Minibinder replacements against a Strongyloidea SAM domain-containing protein

Target sequence: MSQLVEPMLSFLANLDLLVWSNERVQRWVEEIGLGAYASNLTDSGVHGALIAQDDTFDSQAFALSLQMSPQDQHGRQVLEKHFAVLVSEYRTPAQLRHPVMVPPSTN

Starting binder sequence: SEEERRKDELKEEIMSLFKEIQALLSQLTDRRTRRRFRRRQMRLVKRSARAESVEELEGSVEAAEDMIADLEEAVAEAAAEEAAEEGEAN

Structure prediction before any mutation:
Amino acid sequence: MSQLVEPMLSFLANLDLLVWSNERVQRWVEEIGLGAYASNLTDSGVHGALIAQDDTFDSQAFALSLQMSPQDQHGRQVLEKHFAVLVSEYRTPAQLRHPVMVPPSTN
Amino acid sequence: SEEERRKDELKEEIMSLFKEIQALLSQLTDRRTRRRFRRRQMRLVKRSARAESVEELEGSVEAAEDMIADLEEAVAEAAAEEAAEEGEAN
Repeated sequence: MSQLVEPMLSFLANLDLLVWSNERVQRWVEEIGLGAYASNLTDSGVHGALIAQDDTFDSQAFALSLQMSPQDQHGRQVLEKHFAVLVSEYRTPAQLRHPVMVPPSTN
Repeated sequence: SEEERRKDELKEEIMSLFKEIQALLSQLTDRRTRRRFRRRQMRLVKRSARAESVEELEGSVEAAEDMIADLEEAVAEAAAEEAAEEGEAN
């Protein structure tokens, strides 16, 4: 049960990514410790579908959307690490086409 | 180095231009128009994030400036449309 609870909660959180609004993304930015930048996403076009589906939207693009100075290397490293975790469970790289990945949403 | 300093300057300029783009986007009331510009901004953000050379970064600055000009026009059109809608009683 404990083994299923932790992976299931992470899995369900990533299932929700596709439907995250811009405001939900702002909350995630706060959750990872970058709250000073979160409101800069307002009207930026960053939402969960972008993060989940667009593999050309990387952490550097995200940092630009957050208006994060290139000189804030610590903030960019924090973002990069958390972004990699967030997308690794949702964006399947081409070489990782798992034939039996449980679909995140089915009827 | 001098090239790295120039790249940093261009990245700061790009960030400043994106702030202006977001401010103009917030002035648009039509959701379809705003969505179209958000898509364009996002393509530009991704292009700018991958830019490595001074030439590529300068191209991103130009594209952002072009987008600002188009946004200023769209904001002006939206303001005119809102005034017309207030005067039009269907």

The target is a SAM domain-containing protein from Strongyloidea, or possibly one domain of it, and the binder is a 90-residue minibinder with three helices. All structures and outcomes here are computed predictions, with no experimental measurements behind them.

The site on the target runs from Asn40 to Gln71. It combines nonpolar side chains (Leu50, Phe57, Ala61, Leu64), acidic loop residues (Asp43, Asp54, Asp58) and a loop from Gln67 to Gln71. Binder helix 1 lies along that loop and Leu64, while helix 2 covers the target's Asp43, Leu50 and much of the stretch from Asp54 to Ala61. Each trial modifies the current lead, meaning the best design so far, and is compared with it.

1. K46G removes the side chain of Lys46 in binder helix 2, which forms a salt bridge with target Asp54, hydrogen-bonds to Thr56 and rests against Thr56 and Phe57. Predicted binding after K46G is weaker. The variant cannot be placed reliably on the target. Glycine offers neither the charge nor the hydrocarbon stem of lysine and tends to loosen helices, any of which could account for the loss. The starting design remains the current lead.

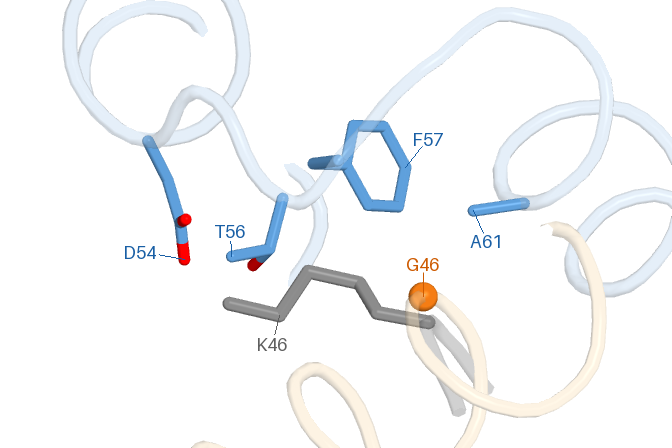
K46G beside target Asp54, Thr56 and Phe57, with the old side chain in gray, the new residue in orange and target residues in blue. Here and below, any dashes link polar atoms that lie close in one sampled model; the text follows the consensus of the predictions, so the two can differ.

2. E12D shortens Glu12 in binder helix 1, which hydrogen-bonds to target Ser69 and leans on Pro70. The E12D variant shows essentially unchanged predicted binding and is not kept. Asp12 only grazes Pro70, and binder Met15 loses its contact with Ser69. The hydrogen bond therefore seems dispensable, at least while the side chain stays acidic.

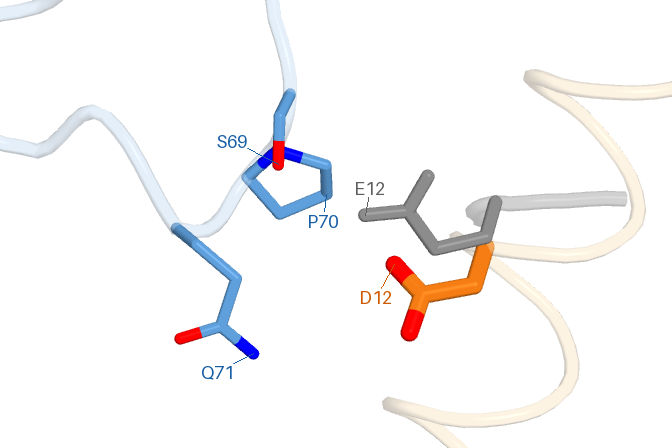
E12D beside target Ser69, Pro70 and Gln71.

3. M15I and S26R both alter binder helix 1. Met15 lies against target Gln67, Met68 and Ser69, while Ser26 just brushes target Asp43. With this pair, predicted binding goes up sharply, and both replacements enter the current lead. Ile15 contacts target Leu64 and Gln67, whereas Arg26 stays at the fringe of Asp43. A branched nonpolar side chain meeting a leucine is a plausible source of the gain, but this trial alone cannot separate the replacements.

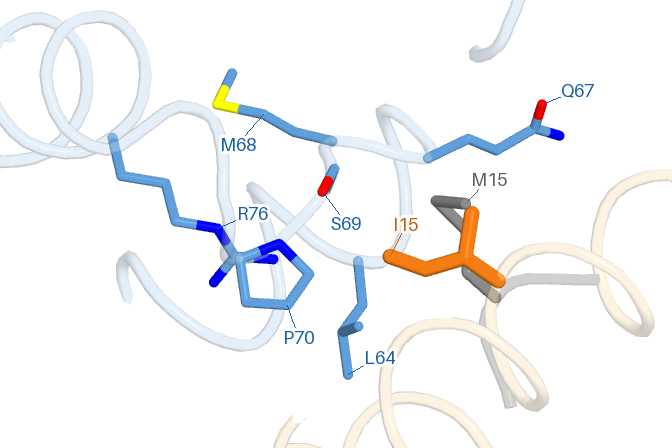
M15I among target Leu64, Gln67, Met68 and Ser69.

4. S48K puts a long, charged side chain in binder helix 2, where Ser48 makes only glancing contact with target Leu64. The binder with S48K is predicted to be a far weaker hit than the current lead and is dropped. No dependable model of the complex emerges. Lysine may be too large for the space, or may bring a charge too close to a nonpolar surface.

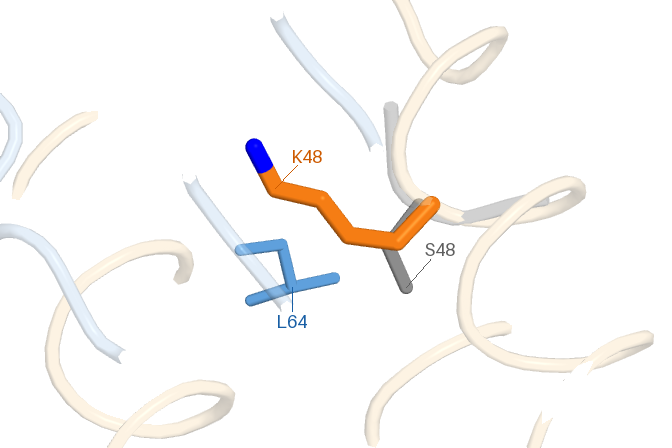
S48K beside target Leu64.

5. K19S and A49Y change binder Lys19, which lies on target Gln67, and binder Ala49, which fits against target Gln60 and Ala61. Following these replacements, modelled binding is greatly reduced, and neither is kept. The binder's position on the target becomes uncertain. A tyrosine ring may not fit where a methyl group sits, although loss of the lysine contact could also contribute.

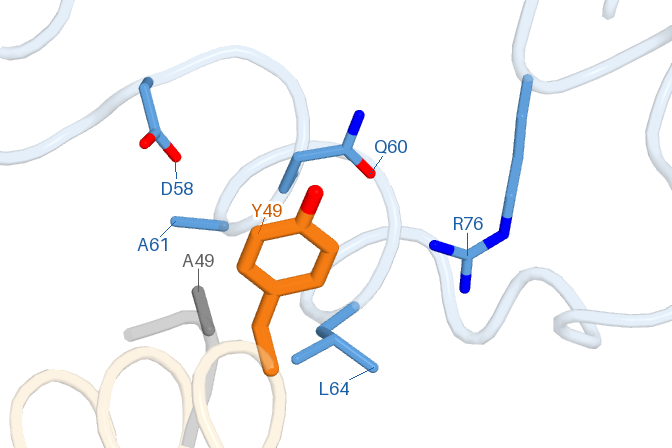
A49Y near target Asp58, Gln60, Ala61 and Leu64.

6. D70E lengthens Asp70 in binder helix 3, a residue with no consistent target contact. Introducing D70E increases the binder's predicted affinity, and the replacement joins the current lead. Glu70 has no lasting contact with the target either, so the interface does not explain the result. Glutamate generally suits helices better than aspartate and may steady the binder's fold.

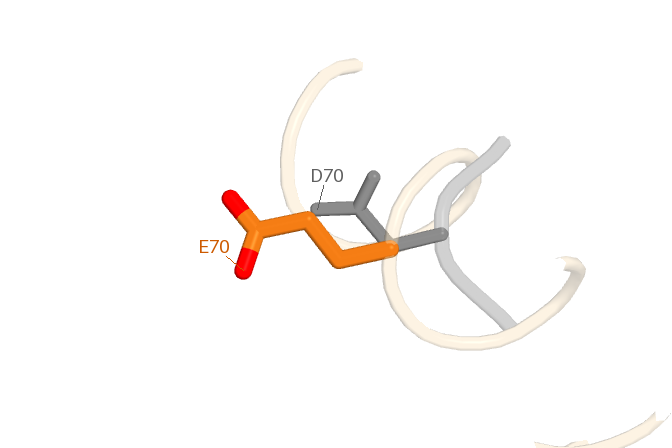
D70E in the binder, with no target residue near enough to draw.

7. R26S and K46R restore serine at binder position 26, where arginine skims target Asp43, and exchange the binder lysine that engages target Asp54, Thr56 and Phe57. Computed binding after the pair is much weaker, so the current lead stands. There is no trustworthy bound arrangement to inspect. Arginine keeps the positive charge, but its broad, flat end group may fit poorly where lysine does well; the pair by itself does not establish this.

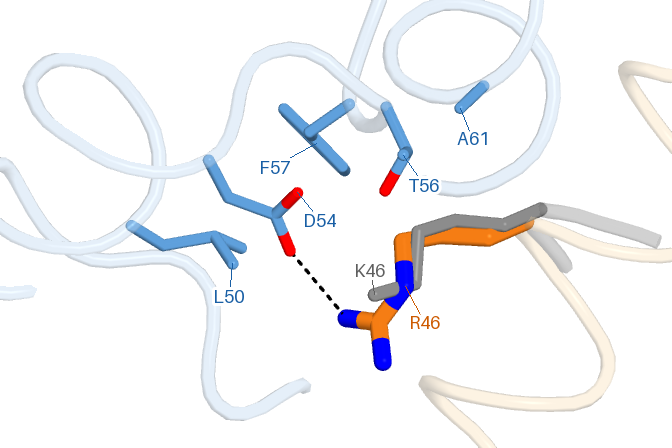
K46R near target Leu50, Asp54, Thr56 and Phe57.

8. D8E extends Asp8 in binder helix 1, which touches target Pro70 and hydrogen-bonds to Gln71. The D8E variant shows poorer predicted binding and is set aside. Glu8 still meets Pro70 but loses the hydrogen bond, and a salt bridge gained between binder Arg38 and target Asp43 does not compensate. The shorter acid probably holds its carboxylate at a better distance from Gln71.

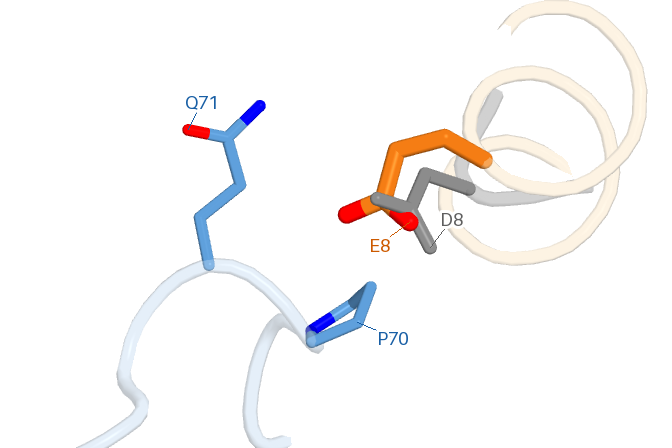
D8E beside target Pro70 and Gln71.

9. R26S, now alone, removes the binder arginine that lightly touches target Asp43. Predicted binding more or less stays put, and the current lead retains Arg26. Ser26 makes no persistent target contact. Since serine and arginine appear interchangeable here, M15I probably supplies the gain in trial 3, and K46R the loss in trial 7.

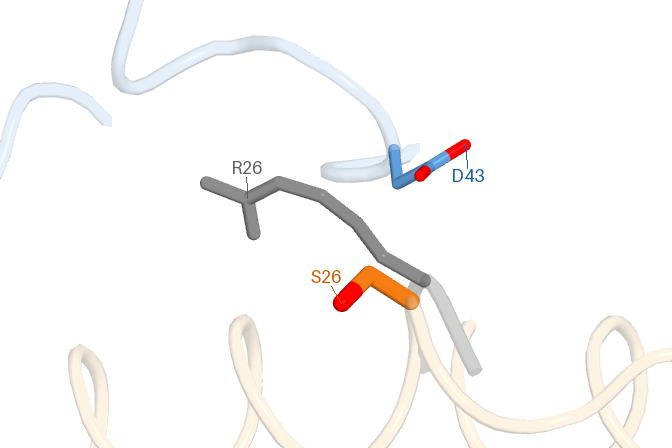
R26S near target Asp43.

10. A49N places a polar amide in binder helix 2, where Ala49 nestles against target Gln60 and Ala61. The binder with A49N is computed to be a much weaker hit than the current lead and is not kept. Asn49 preserves those contacts and even adds a hydrogen bond to target Asp58, so the contacts alone do not explain the drop. Crowding, the cost of taking an amide out of water, or asparagine's low helix preference may outweigh the bond. A need for a small residue would also fit trial 5.

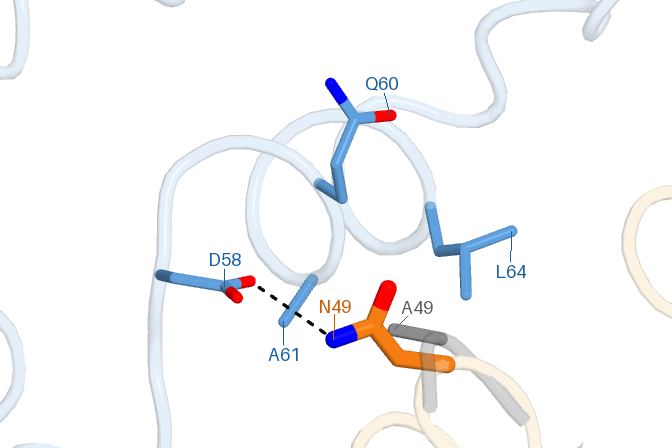
A49N among target Asp58, Gln60, Ala61 and Leu64.

11. E12W swaps in a large aromatic side chain for binder Glu12, which in the current lead hydrogen-bonds to target Ser69 and rests on Ser69 and Pro70. Following E12W, predicted binding is reduced, and Glu12 stays. Trp12 spreads over target Ser69, Pro70 and Gln71 and hydrogen-bonds to Gln71. Binder Phe18 and Val45 gain contact with target Leu64, while binder Asp8 loses Pro70. The wider coverage may not repay the loss of the acid and the disturbance at Asp8.

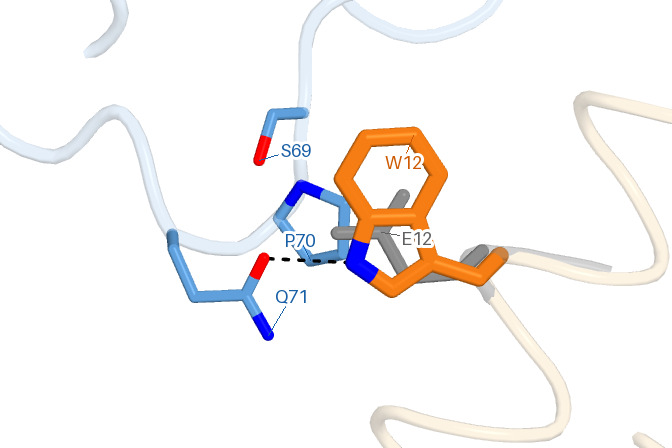
E12W beside target Ser69, Pro70 and Gln71.

12. E86G strips the side chain from Glu86, near the end of binder helix 3 and without stable target contact. Introducing E86G leaves predicted affinity about the same, and it is not carried forward. Gly86 does not engage the target either, suggesting that this position matters little to the interface.

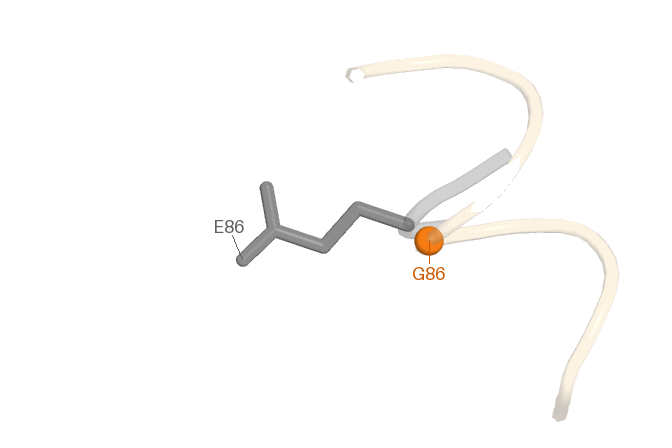
E86G in the binder, with no target residue within drawing range.

13. E12A and K19E trim binder Glu12, the partner of target Ser69 and Pro70, and reverse the charge of binder Lys19, which lies on target Gln67. Expected binding after these replacements is far weaker, and both are discarded. The modelled complex is too uncertain for contacts to be read. Losing the acid at position 12, adding one at position 19 near an already acidic site, or both could be responsible.

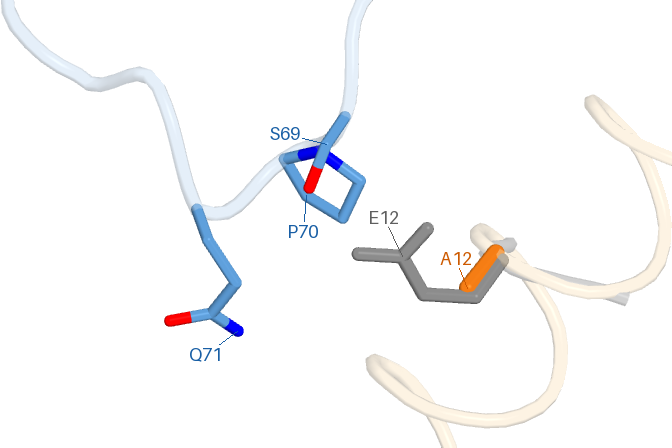
E12A beside target Ser69, Pro70 and Gln71, with the variant superimposed on the earlier design's pose.

14. R26I and K46V put branched nonpolar residues in place of binder Arg26, at the edge of target Asp43, and binder Lys46, which meets target Asp54, Thr56 and Phe57. The double variant shows much poorer predicted binding and is not kept. It finds no well-defined position on the target. Valine can form neither lysine's salt bridge nor its side-chain hydrogen bond, and the result agrees with a specific need for lysine, though R26I is not tested alone.

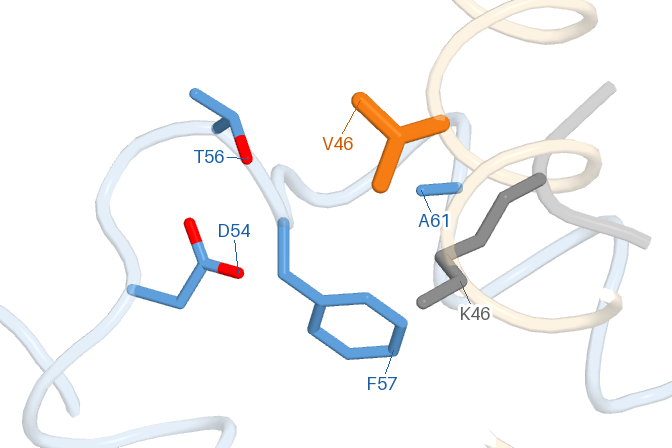
K46V near target Asp54, Thr56, Phe57 and Ala61.

15. E12F replaces binder Glu12, with its hydrogen bond to target Ser69 and its contact with Pro70, by a nonpolar ring. With E12F, modelled binding goes down, leaving the current lead as it is. Phe12 covers target Ser69, Pro70 and Gln71, but binder Asp8 loses both its Pro70 contact and its hydrogen bond to Gln71. As with tryptophan, the ring seems to gain its place at a neighbor's expense.

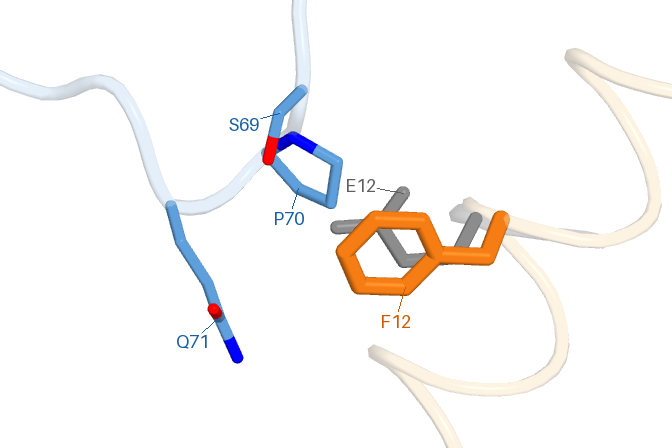
E12F beside target Ser69, Pro70 and Gln71.

16. M42R introduces a charge in binder helix 2, where Met42 sits against target Leu50 and Phe57. The binder with M42R is predicted to be a far weaker hit than the current lead, so Met42 stays. No convincing complex is obtained. The likely problem is that arginine's charged end would face a nonpolar patch, which flexible, uncharged methionine can cover at little cost.

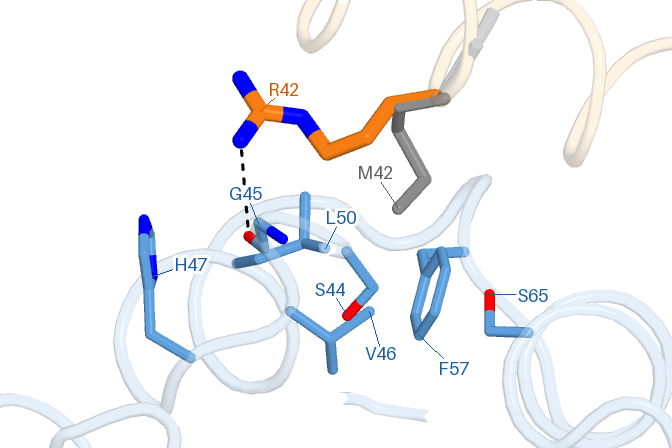
M42R near target Val46, His47, Leu50 and Phe57.

17. K11L makes position 11 in binder helix 1 nonpolar, replacing a lysine that rests on target Pro70. Following K11L, predicted binding is enhanced, and the replacement enters the current lead. Leu11 keeps the Pro70 contact and also reaches target Leu64. Sitting one helical turn from binder Ile15, it probably extends the same hydrophobic patch.

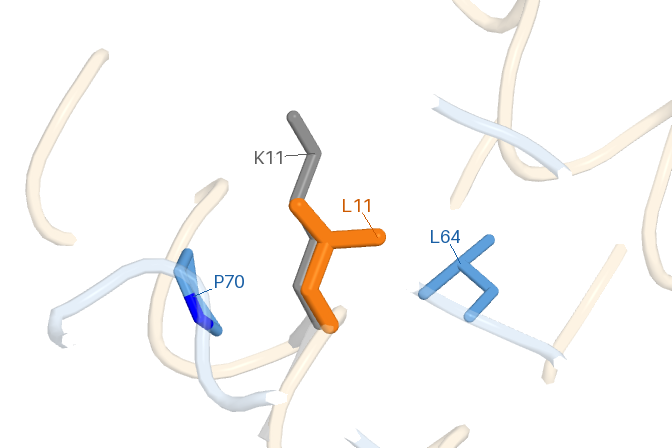
K11L beside target Leu64 and Pro70.

18. E12R and R26A reverse the charge of binder Glu12, which engages target Ser69 and Pro70, and shorten binder Arg26, which grazes target Asp43. Introducing the pair greatly decreases predicted affinity, and neither is kept. Arg12 only brushes target Gln71, and Ala26 remains marginal at Asp43. Binder Asp8 loses Pro70, and binder Gln22 loses a hydrogen bond to the backbone of target Thr42. Earlier trials make the bulky, nonacidic residue at position 12 the likelier cause, but its effect is not isolated.

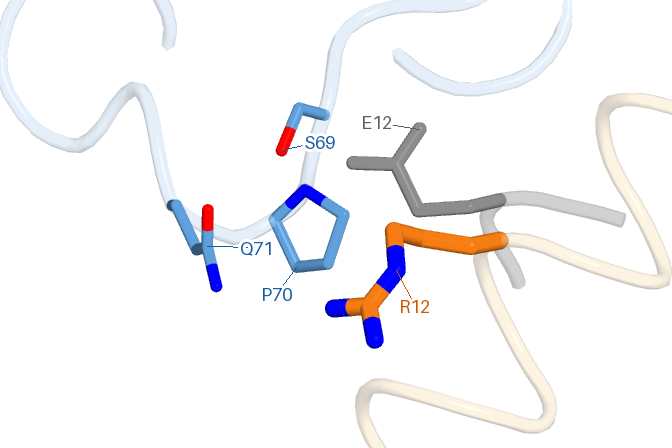
E12R beside target Ser69, Pro70 and Gln71.

The best design overall is the lead from trial 17, carrying K11L, M15I, S26R and D70E. It is predicted to bind far better than the starting design, and its interface is modelled with confidence.

Final binder sequence: SEEERRKDELLEEIISLFKEIQALLRQLTDRRTRRRFRRRQMRLVKRSARAESVEELEGSVEAAEDMIAELEEAVAEAAAEEAAEEGEAN

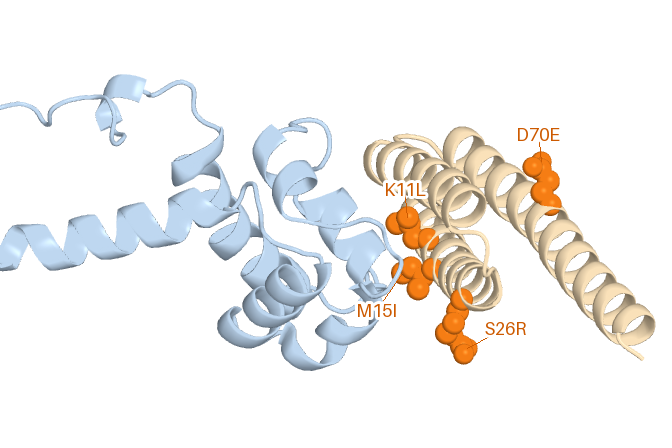
The whole final complex, with the target in pale blue, the binder in pale orange and side chains that differ from the start as orange spheres.

On binder helix 1, the predictions favor branched nonpolar side chains that reach target Leu64: Leu11, which also meets Pro70, and Ile15, which also meets Gln67. Facing the target's Ser69 to Gln71 stretch they favor acids, with aspartate at binder position 8 and either glutamate or aspartate at 12. Binder Lys19 rests on target Gln67 and is reasonable to retain, although it is only replaced in pairs.

On binder helix 2, they favor nonpolar Met42 against target Leu50 and Phe57, lysine specifically at 46 for target Asp54 and Thr56, and small residues at 48 and 49. Binder Gln22 hydrogen-bonds to target Gln67 and the backbone of Asn40 and Thr42, binder Arg38 pairs with target Asp43, and binder Val45 meets target Ala61, but none of these is varied. Binder position 26 accepts serine or arginine, and glutamate is preferred to aspartate at 70, away from the interface.

The predictions argue against aromatic rings at binder position 12, long positive side chains at 42 or 48, and a larger residue at 49. Even conservative replacements at 8 and 46 appear costly, and an added hydrogen bond or wider contact does not by itself improve predicted binding.